The target was the thiamine biosynthesis protein ThiJ from Actinomycetes.

Target sequence: MVDGRRRVVMPLPDNDFDTTEAAVSWKAFVQSGCEVTFATEYGRVAACDQRLLSSGWLHPLPAQEEAVVAYDEMIQTAAFSSPITYRAIEADDFDAIHLSGGHAKGMRQYLDSTVLQRKVVDFVRADKLVGAVCHGVLVPARAIDPATGKSVLDGRRVTTLTKPLEKWAFRTTVLRVGCRYRTYWKYTETEVRAAVGTTGAMLRGETVESPFIVEDGRFLTGRYPLDVALYAETFVRMLADAHHQDA

Starting minibinder: MYELTEEEKKDYIRFMYGDGEGDLTDEQVEKIFQFFDEHDAFDEKGAYRLTEEFDDEFVRDLLNR

Structure prediction before any mutation:
């Protein structure tokens, strides 16, 4: 830590990341004084799922005005215009990693990246904060620690995009965008439950209408855009607590 | 509205009611597909039924008819 600022890396796919999960989180990090670096697979400038930027009859899942405004600000920053590659991510350069989700198929580039999954193992082994929302929880779920042969989520308590939420999102969008919001033909919750194993837990929360996050050690997880304000506030607090202890 | 192919409609059925696990046979998928087609579930005039009526319990009952 060269100048005392908290350093957050935000990996993204080239396209199709959720506007709210990325931009609202980014805004909270910057407002708290964090230095944010973006990463894409090959260093290309990313774009969110453009379908989420407008409202109307044809867009049942649009981003809220706050998120659209935050996104417009985020894409104008020098950091967003100059992402590093996934391969260039080094845990020693950052205090935390934030992993947003998204429903559209462009997310597969990011969610399937074994390079990114190995970087998440590095963050976990360095005892750094790992935060993920929605489909973004699949990245650590798929991040296999070679020393254990198990997911970095094994034995942990987390949340993710729940099966009812994933069904609802597909059911309400299929007649507008076809199968574009079938990220995979298997449910995110099912894979995350397998990753936490018999000693961990995937938690759904009581309702979809109330924010819900799960903090477990250096992991922080949320389900979908409604959780993001609480998630981001908690992420910033966890970073502040870690920085105070290290000072 | 996006016009789904027959294969996309059957994929929707397998995902929503076969729980993404391949739990439905091709015969069961065809039965659900025929019912949905007869009720215009993938058309503008009947599409409200996908969100309001055709939950897991409804489809389970349909398969038992």
């Amino acid at each position: 830590m060269v100048d005392g600022r908290r350093r957050v890396v935000m990996p993204l796919p080239d396209n199709d990341f959720d506007t709210t999960e990325a931009a609202v989180s980014w805004k909270a990090f910057v407002q708290s004084g964090c230095e944010v670096t973006f990463a894409t697979e090959y260093g290309r400038v990313a774009a969110c799922d453009q379908r989420l930027l407008s409202s109307g009859w044809l867009h049942p899942l649009p981003a809220q005005e706050e998120a659209v405004v935050a996104y417009d600000e985020m894409i104008q920053t020098a950091a967003f215009s100059s992402p590093i590659t996934y391969r260039a991510i080094e845990a020693d350069d950052f205090d935390a990693i934030h992993l947003s989700g998204g429903h559209a198929k462009g997310m597969r580039q990011y969610l399937d990246s074994t390079v990114l999954q190995r970087k998440v193992v590095d963050f976990v082994r360095a005892d750094k904060l790992v935060g993920a929302v929605c489909h973004g929880v699949l990245v650590p779920a798929r991040a296999i620690d070679p020393a254990t042969g198990k997911s970095v989520l094994d034995g942990r308590r987390v949340t993710t995009l729940t099966k009812p939420l994933e069904k609802w999102a597909f059911r309400t969008t299929v007649l507008r965008v076809g199968c574009r919001y079938r990220t995979y033909w298997k449910y995110t919750e099912t894979e995350v439950r397998a990753a936490v194993g018999t000693t961990g837990a995937m938690l759904r929360g009581e309702t979809v209408e109330s924010p819900f996050i799960v903090e477990d050690g250096r992991f922080l997880t949320g389900r979908y855009p409604l959780d993001v304000a609480l998630y981001a506030e908690t992420f910033v607090r966890m970073l502040a607590d870690a920085h105070h202890q290290d000072a | 509205m996006y016009e789904l192919t027959e294969e996309e409609k059957k994929d929707y059925i397998r995902f929503m009611y076969g729980d993404g696990e391949g739990d439905l046979t091709d015969e069961q998928v065809e039965k659900i597909f025929q019912f949905f087609d007869e009720h215009d579930a993938f058309d503008e005039k009947g599409a409200y039924r996908l969100t309001e009526e055709f939950d897991d319990e409804f489809v389970r009952d349909l398969l038992n008819r």

All structures and binding effects here were computed rather than measured, and may be mistaken.

Let's begin with Y12D, in the binder's first helix, where the tyrosine lay against target F170, R171 and V174. This swap was predicted to be strongly deleterious. The mutant had no reliable bound pose, probably because a small, charged aspartate could not replace a ring covering largely nonpolar surface.

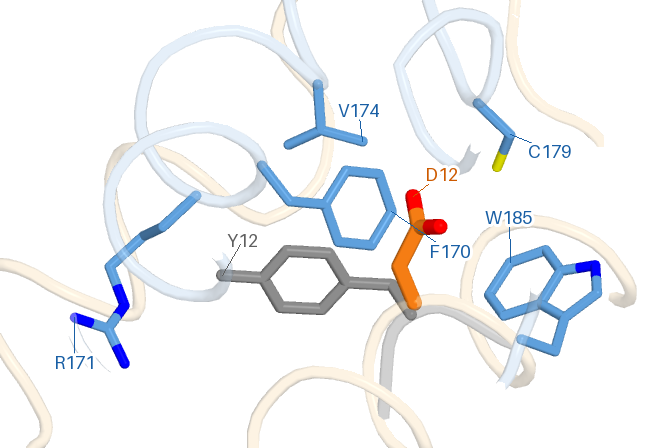
Y12D overlaid on the earlier pose near target F170, R171 and V174, with the old side chain gray, the new one orange and target residues blue. Here and below, any dashes link polar atoms that lie close in one sampled model; the text counts only contacts that most of the models share.

Y48H/D55T changed the binder's third helix and a nearby loop, at positions with no stable target contact. The pair was expected to enhance affinity, and it became the current lead. Neither new residue engaged the target. Binder F15 picked up target K186 while some packing was lost elsewhere, so the contacts left the gain unexplained.

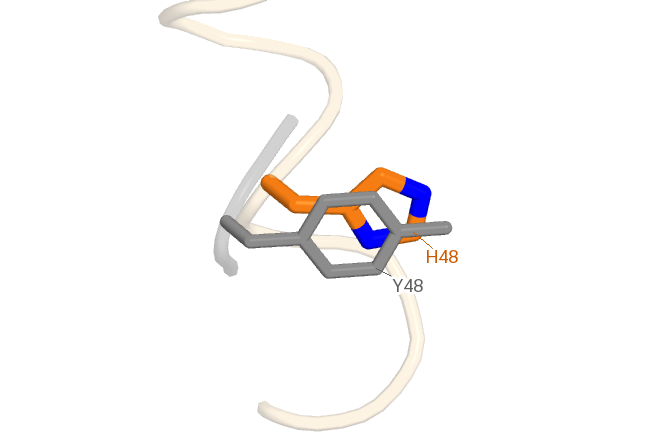
Y48H, with no target residue close enough to draw.

Next came M16I/D56E. The first-helix methionine packed against target K167 and R171, and the fourth-helix aspartate formed a salt bridge with K167. The prediction was neutral, so the lead stayed. Isoleucine added target F170 and glutamate kept the bridge, suggesting that both preserved the essential chemistry.

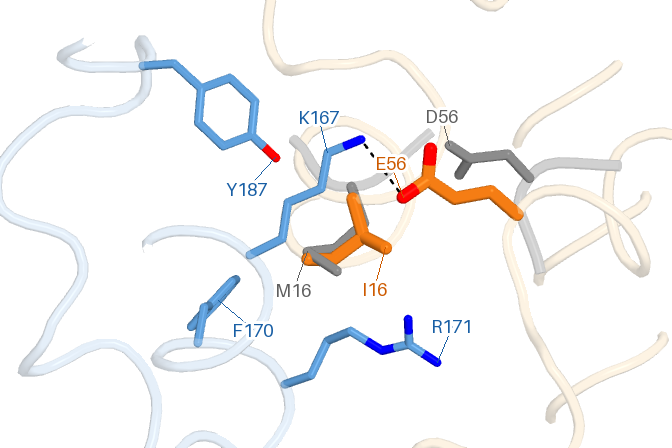
M16I/D56E beside target K167, F170 and R171.

Y2N/L4M altered the binder's N-terminal loop. Y2 made a backbone hydrogen bond with target L175 and rested on R176, V177 and G178, while L4 touched V174. Affinity was expected to fall sharply. Methionine still reached V174, but asparagine only grazed L175. Perhaps the ring had held the backbone in place, though neither swap was tested alone.

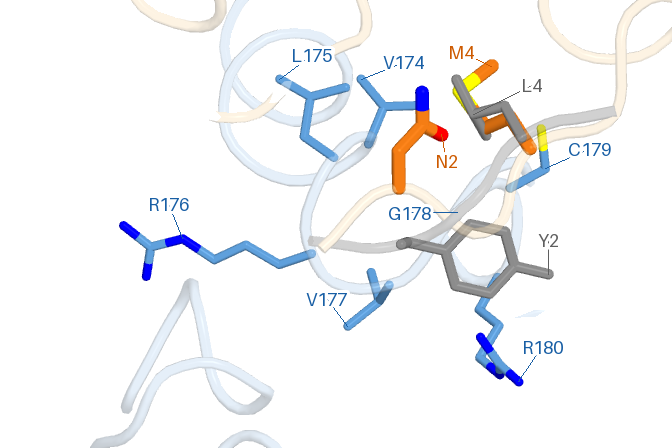
Y2N/L4M along target V174 to G178.

In M16L/E21D, the methionine on target K167 and R171 changed along with a loop glutamate touching target T190. This mutant was predicted to be highly deleterious. Leucine made the contacts isoleucine had, while the shorter aspartate only brushed target K186 and T190. Either lost reach or leucine's shape could have been responsible.

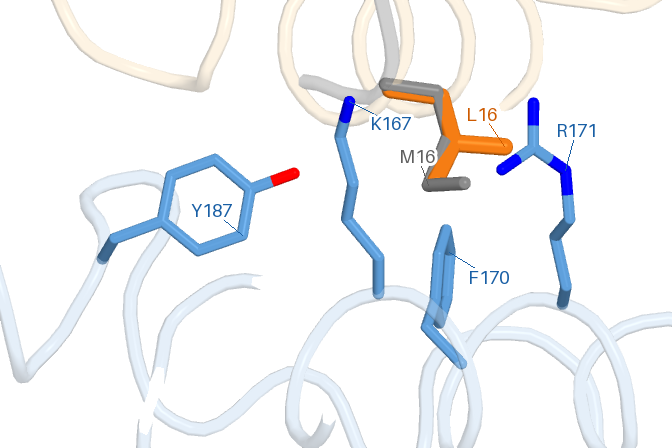
M16L near target K167, F170 and R171.

M16A trimmed that same methionine, on target K167 and R171, to a methyl group. A large reduction in affinity was expected. Alanine made only a backbone hydrogen bond to R171, and binder E8 and D11 lost their packing on target C179 and W185. Bulk here apparently helped seat the whole helix.

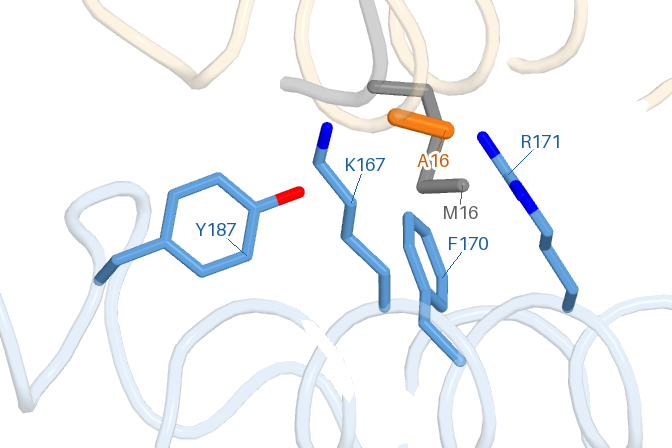
M16A facing target K167, F170 and R171.

With E8D/D19Q, we turn to the binder's acids: first-helix E8 touched target C179, and loop residue D19 formed salt bridges with target K163 and K167. The pair was predicted to be deleterious. D8 still met C179, but uncharged glutamine lost the bridges, a plausible cause of the decline.

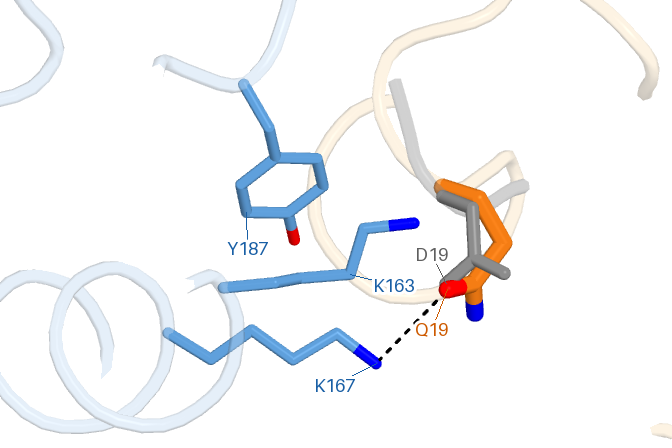
D19Q near target K163, K167 and Y187.

F15W/M16I changed neighbors in the first helix. The phenylalanine sat among target E166, F170, R182, W185, K186 and Y187, and the methionine on K167 and R171. This combination was predicted to be beneficial and became the current lead. Tryptophan kept most of that packing and added a hydrogen bond to the backbone of target W185, while isoleucine retained methionine's contacts. The indole NH, which phenylalanine lacks, offered a likely explanation, although F15W was never tested alone.

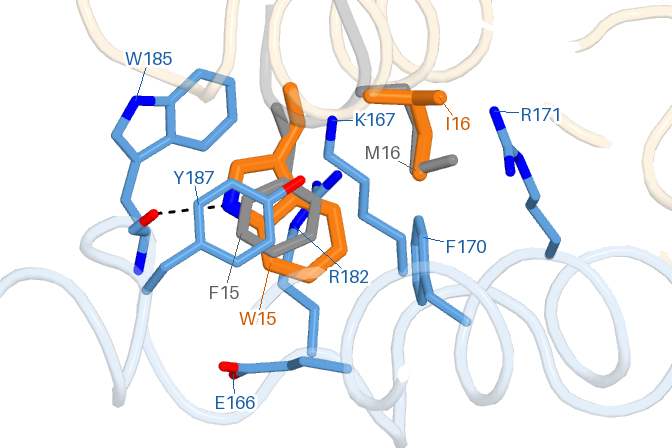
F15W/M16I among target K167, F170, R171, R182, W185 and Y187.

In the same helix, I16K/Y17F replaced the isoleucine on target K167 and R171 and a tyrosine that skimmed R171. The predicted effect was severely deleterious, and no dependable pose emerged. Lysine may have been repelled by those positive target residues, though the lost tyrosine hydroxyl could also have mattered.

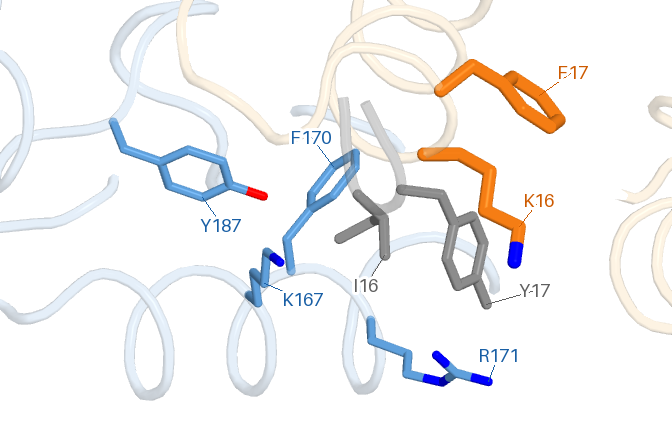
I16K/Y17F beside target K167, F170 and R171.

L4F/D56E involved the loop leucine on target V174 and L175 and the aspartate now bridging target K167 and R171. It was expected to reduce affinity. Phenylalanine kept leucine's partners, but glutamate bridged only K167. Since D56E had appeared in a neutral mutant, the bulkier ring was as plausible a cause as the lost bridge.

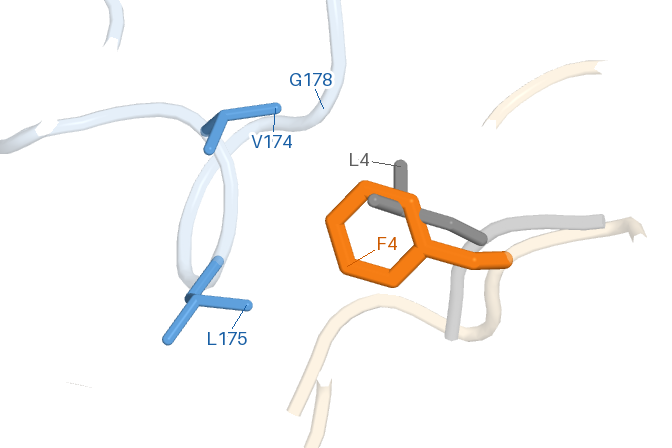
L4F beside target V174, L175 and G178.

Now consider F42L, at a binder loop residue that packed against target L175. This swap was predicted to be strongly deleterious. Leucine hardly reached L175, suggesting that hydrophobicity was not enough without the ring's size and shape.

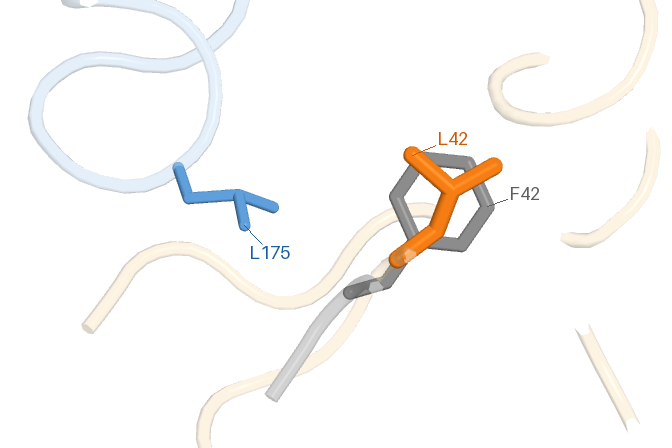
F42L next to target L175.

One position along, D43T replaced an aspartate that only grazed target L175. The mutant was expected to enhance affinity and took over as the current lead. Threonine made equally little contact, so the interface offered no clear reason. Removing a charge beside a nonpolar patch may have helped.

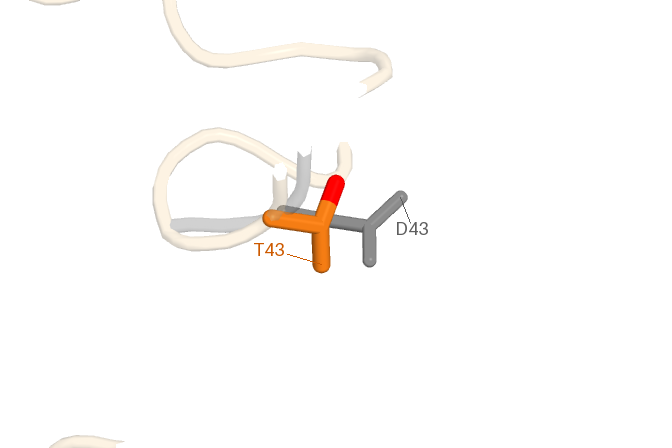
D43T, with no target residue near enough to show.

D11N/T43I changed the first-helix aspartate lying on target W185 and that new threonine at the edge of L175. A steep loss of affinity was expected. No trustworthy pose remained, leaving it unclear whether the missing charge or the more hydrophobic loop was responsible.

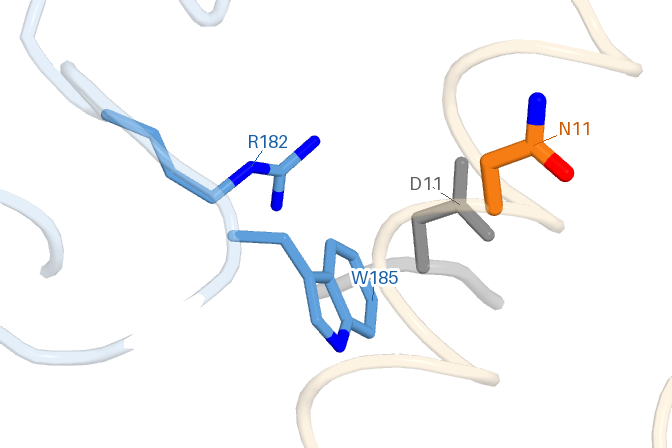
D11N overlaid on the earlier pose near target R182 and W185.

L50E put an acid in the third helix, where leucine had packed against target L175. The prediction was strongly deleterious. Glutamate gained a salt bridge to target R171 but left L175. Binder D56 lost its own bridge to R171, and binder T51 came away from target R171 and T172. The new ion pair apparently could not repay those losses.

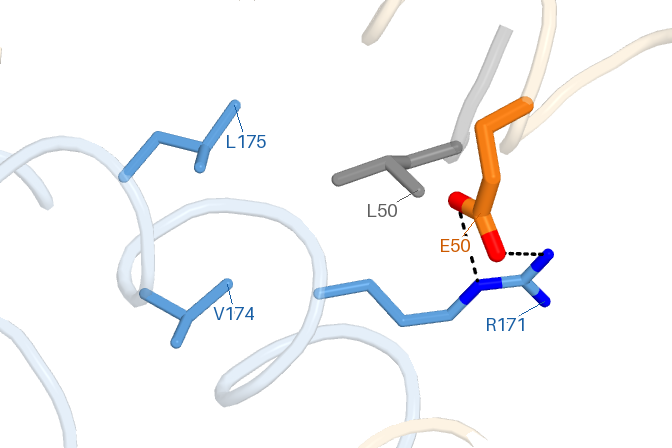
L50E near target R171, V174 and L175.

E21L/L50F changed the loop glutamate, by now only skimming target T190, and the same leucine on L175. Together they were expected to reduce affinity greatly, and the mutant had no convincing pose. The ring may have fitted poorly, or the loop may have needed its glutamate.

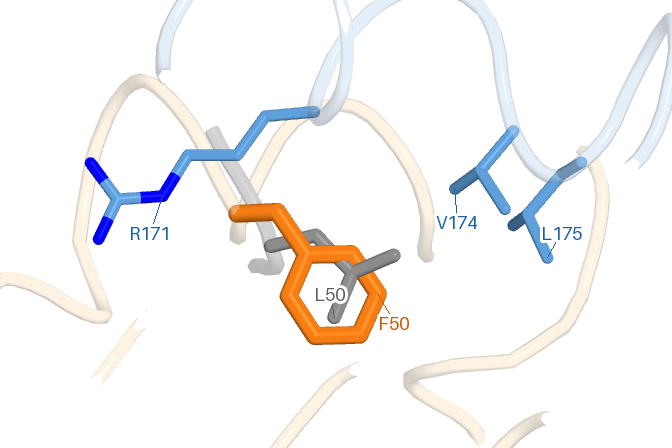
L50F near target R171, V174 and L175.

At the N-terminus, M1I replaced a methionine resting on target L175. It was predicted to be neutral, and the lead was unchanged. Isoleucine touched the same leucine, so either nonpolar side chain seemed adequate.

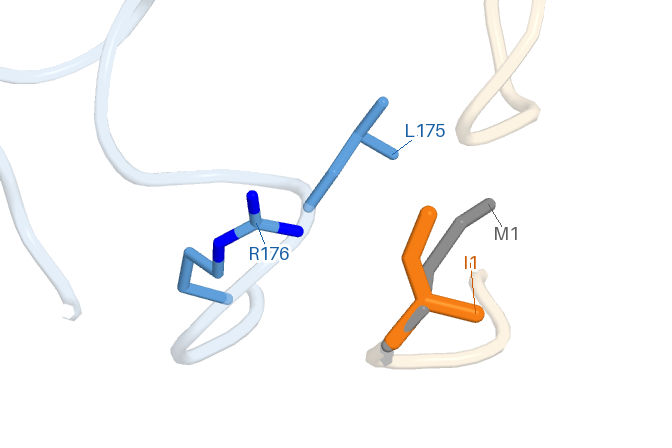
M1I beside target L175 and R176.

D11V/F42Y returned to the aspartate on target W185 and the phenylalanine on target L175. This pair was predicted to be highly deleterious. Valine met target C179 instead of W185, and tyrosine made little contact with L175. Either displacement could have caused the drop.

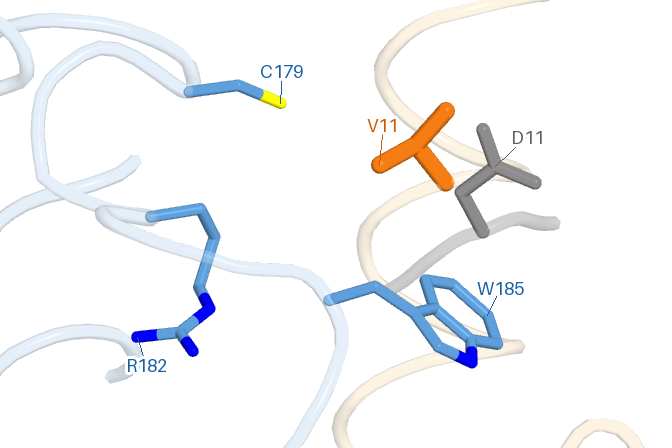
D11V near target C179, R182 and W185.

The best design therefore carried F15W/M16I/D43T/Y48H/D55T. It had a confidently modelled interface and was expected to enhance affinity greatly over the start.

Final sequence: MYELTEEEKKDYIRWIYGDGEGDLTDEQVEKIFQFFDEHDAFTEKGAHRLTEEFTDEFVRDLLNR

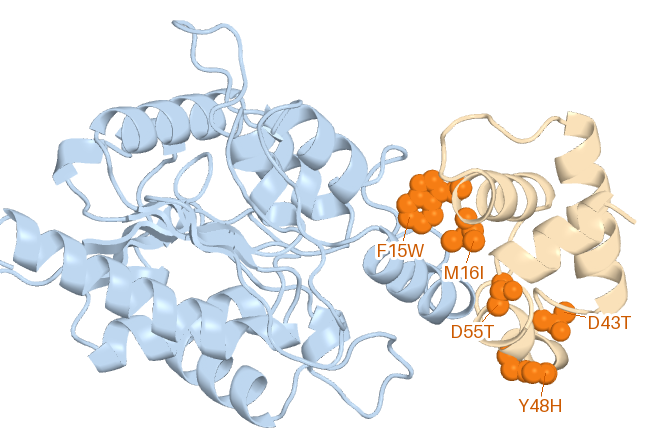
The final complex, with the target pale blue, the binder pale orange and the changed side chains as orange spheres.

So what did this target want? The predictions favored a binder whose first helix offered large side chains: tyrosine at 12 over target F170, R171 and V174, tryptophan at 15 by target W185 and Y187, and isoleucine or methionine at 16. They also favored nonpolar cover around target V174 and L175, from binder L4, F42 and L50, with binder Y2 holding the adjoining backbone. Binder D19 and D56 supplied negative charge for target K163, K167 and R171, and binder D11 seemed best kept, although evidence for these acids came only from paired swaps.

The predictions argued against shrinking binder residues 16 or 42, and against acids at the packing positions 12 and 50, even for a new salt bridge. They also favored T43 and the H48/T55 pair, a reminder that residues with little or no target contact can still matter.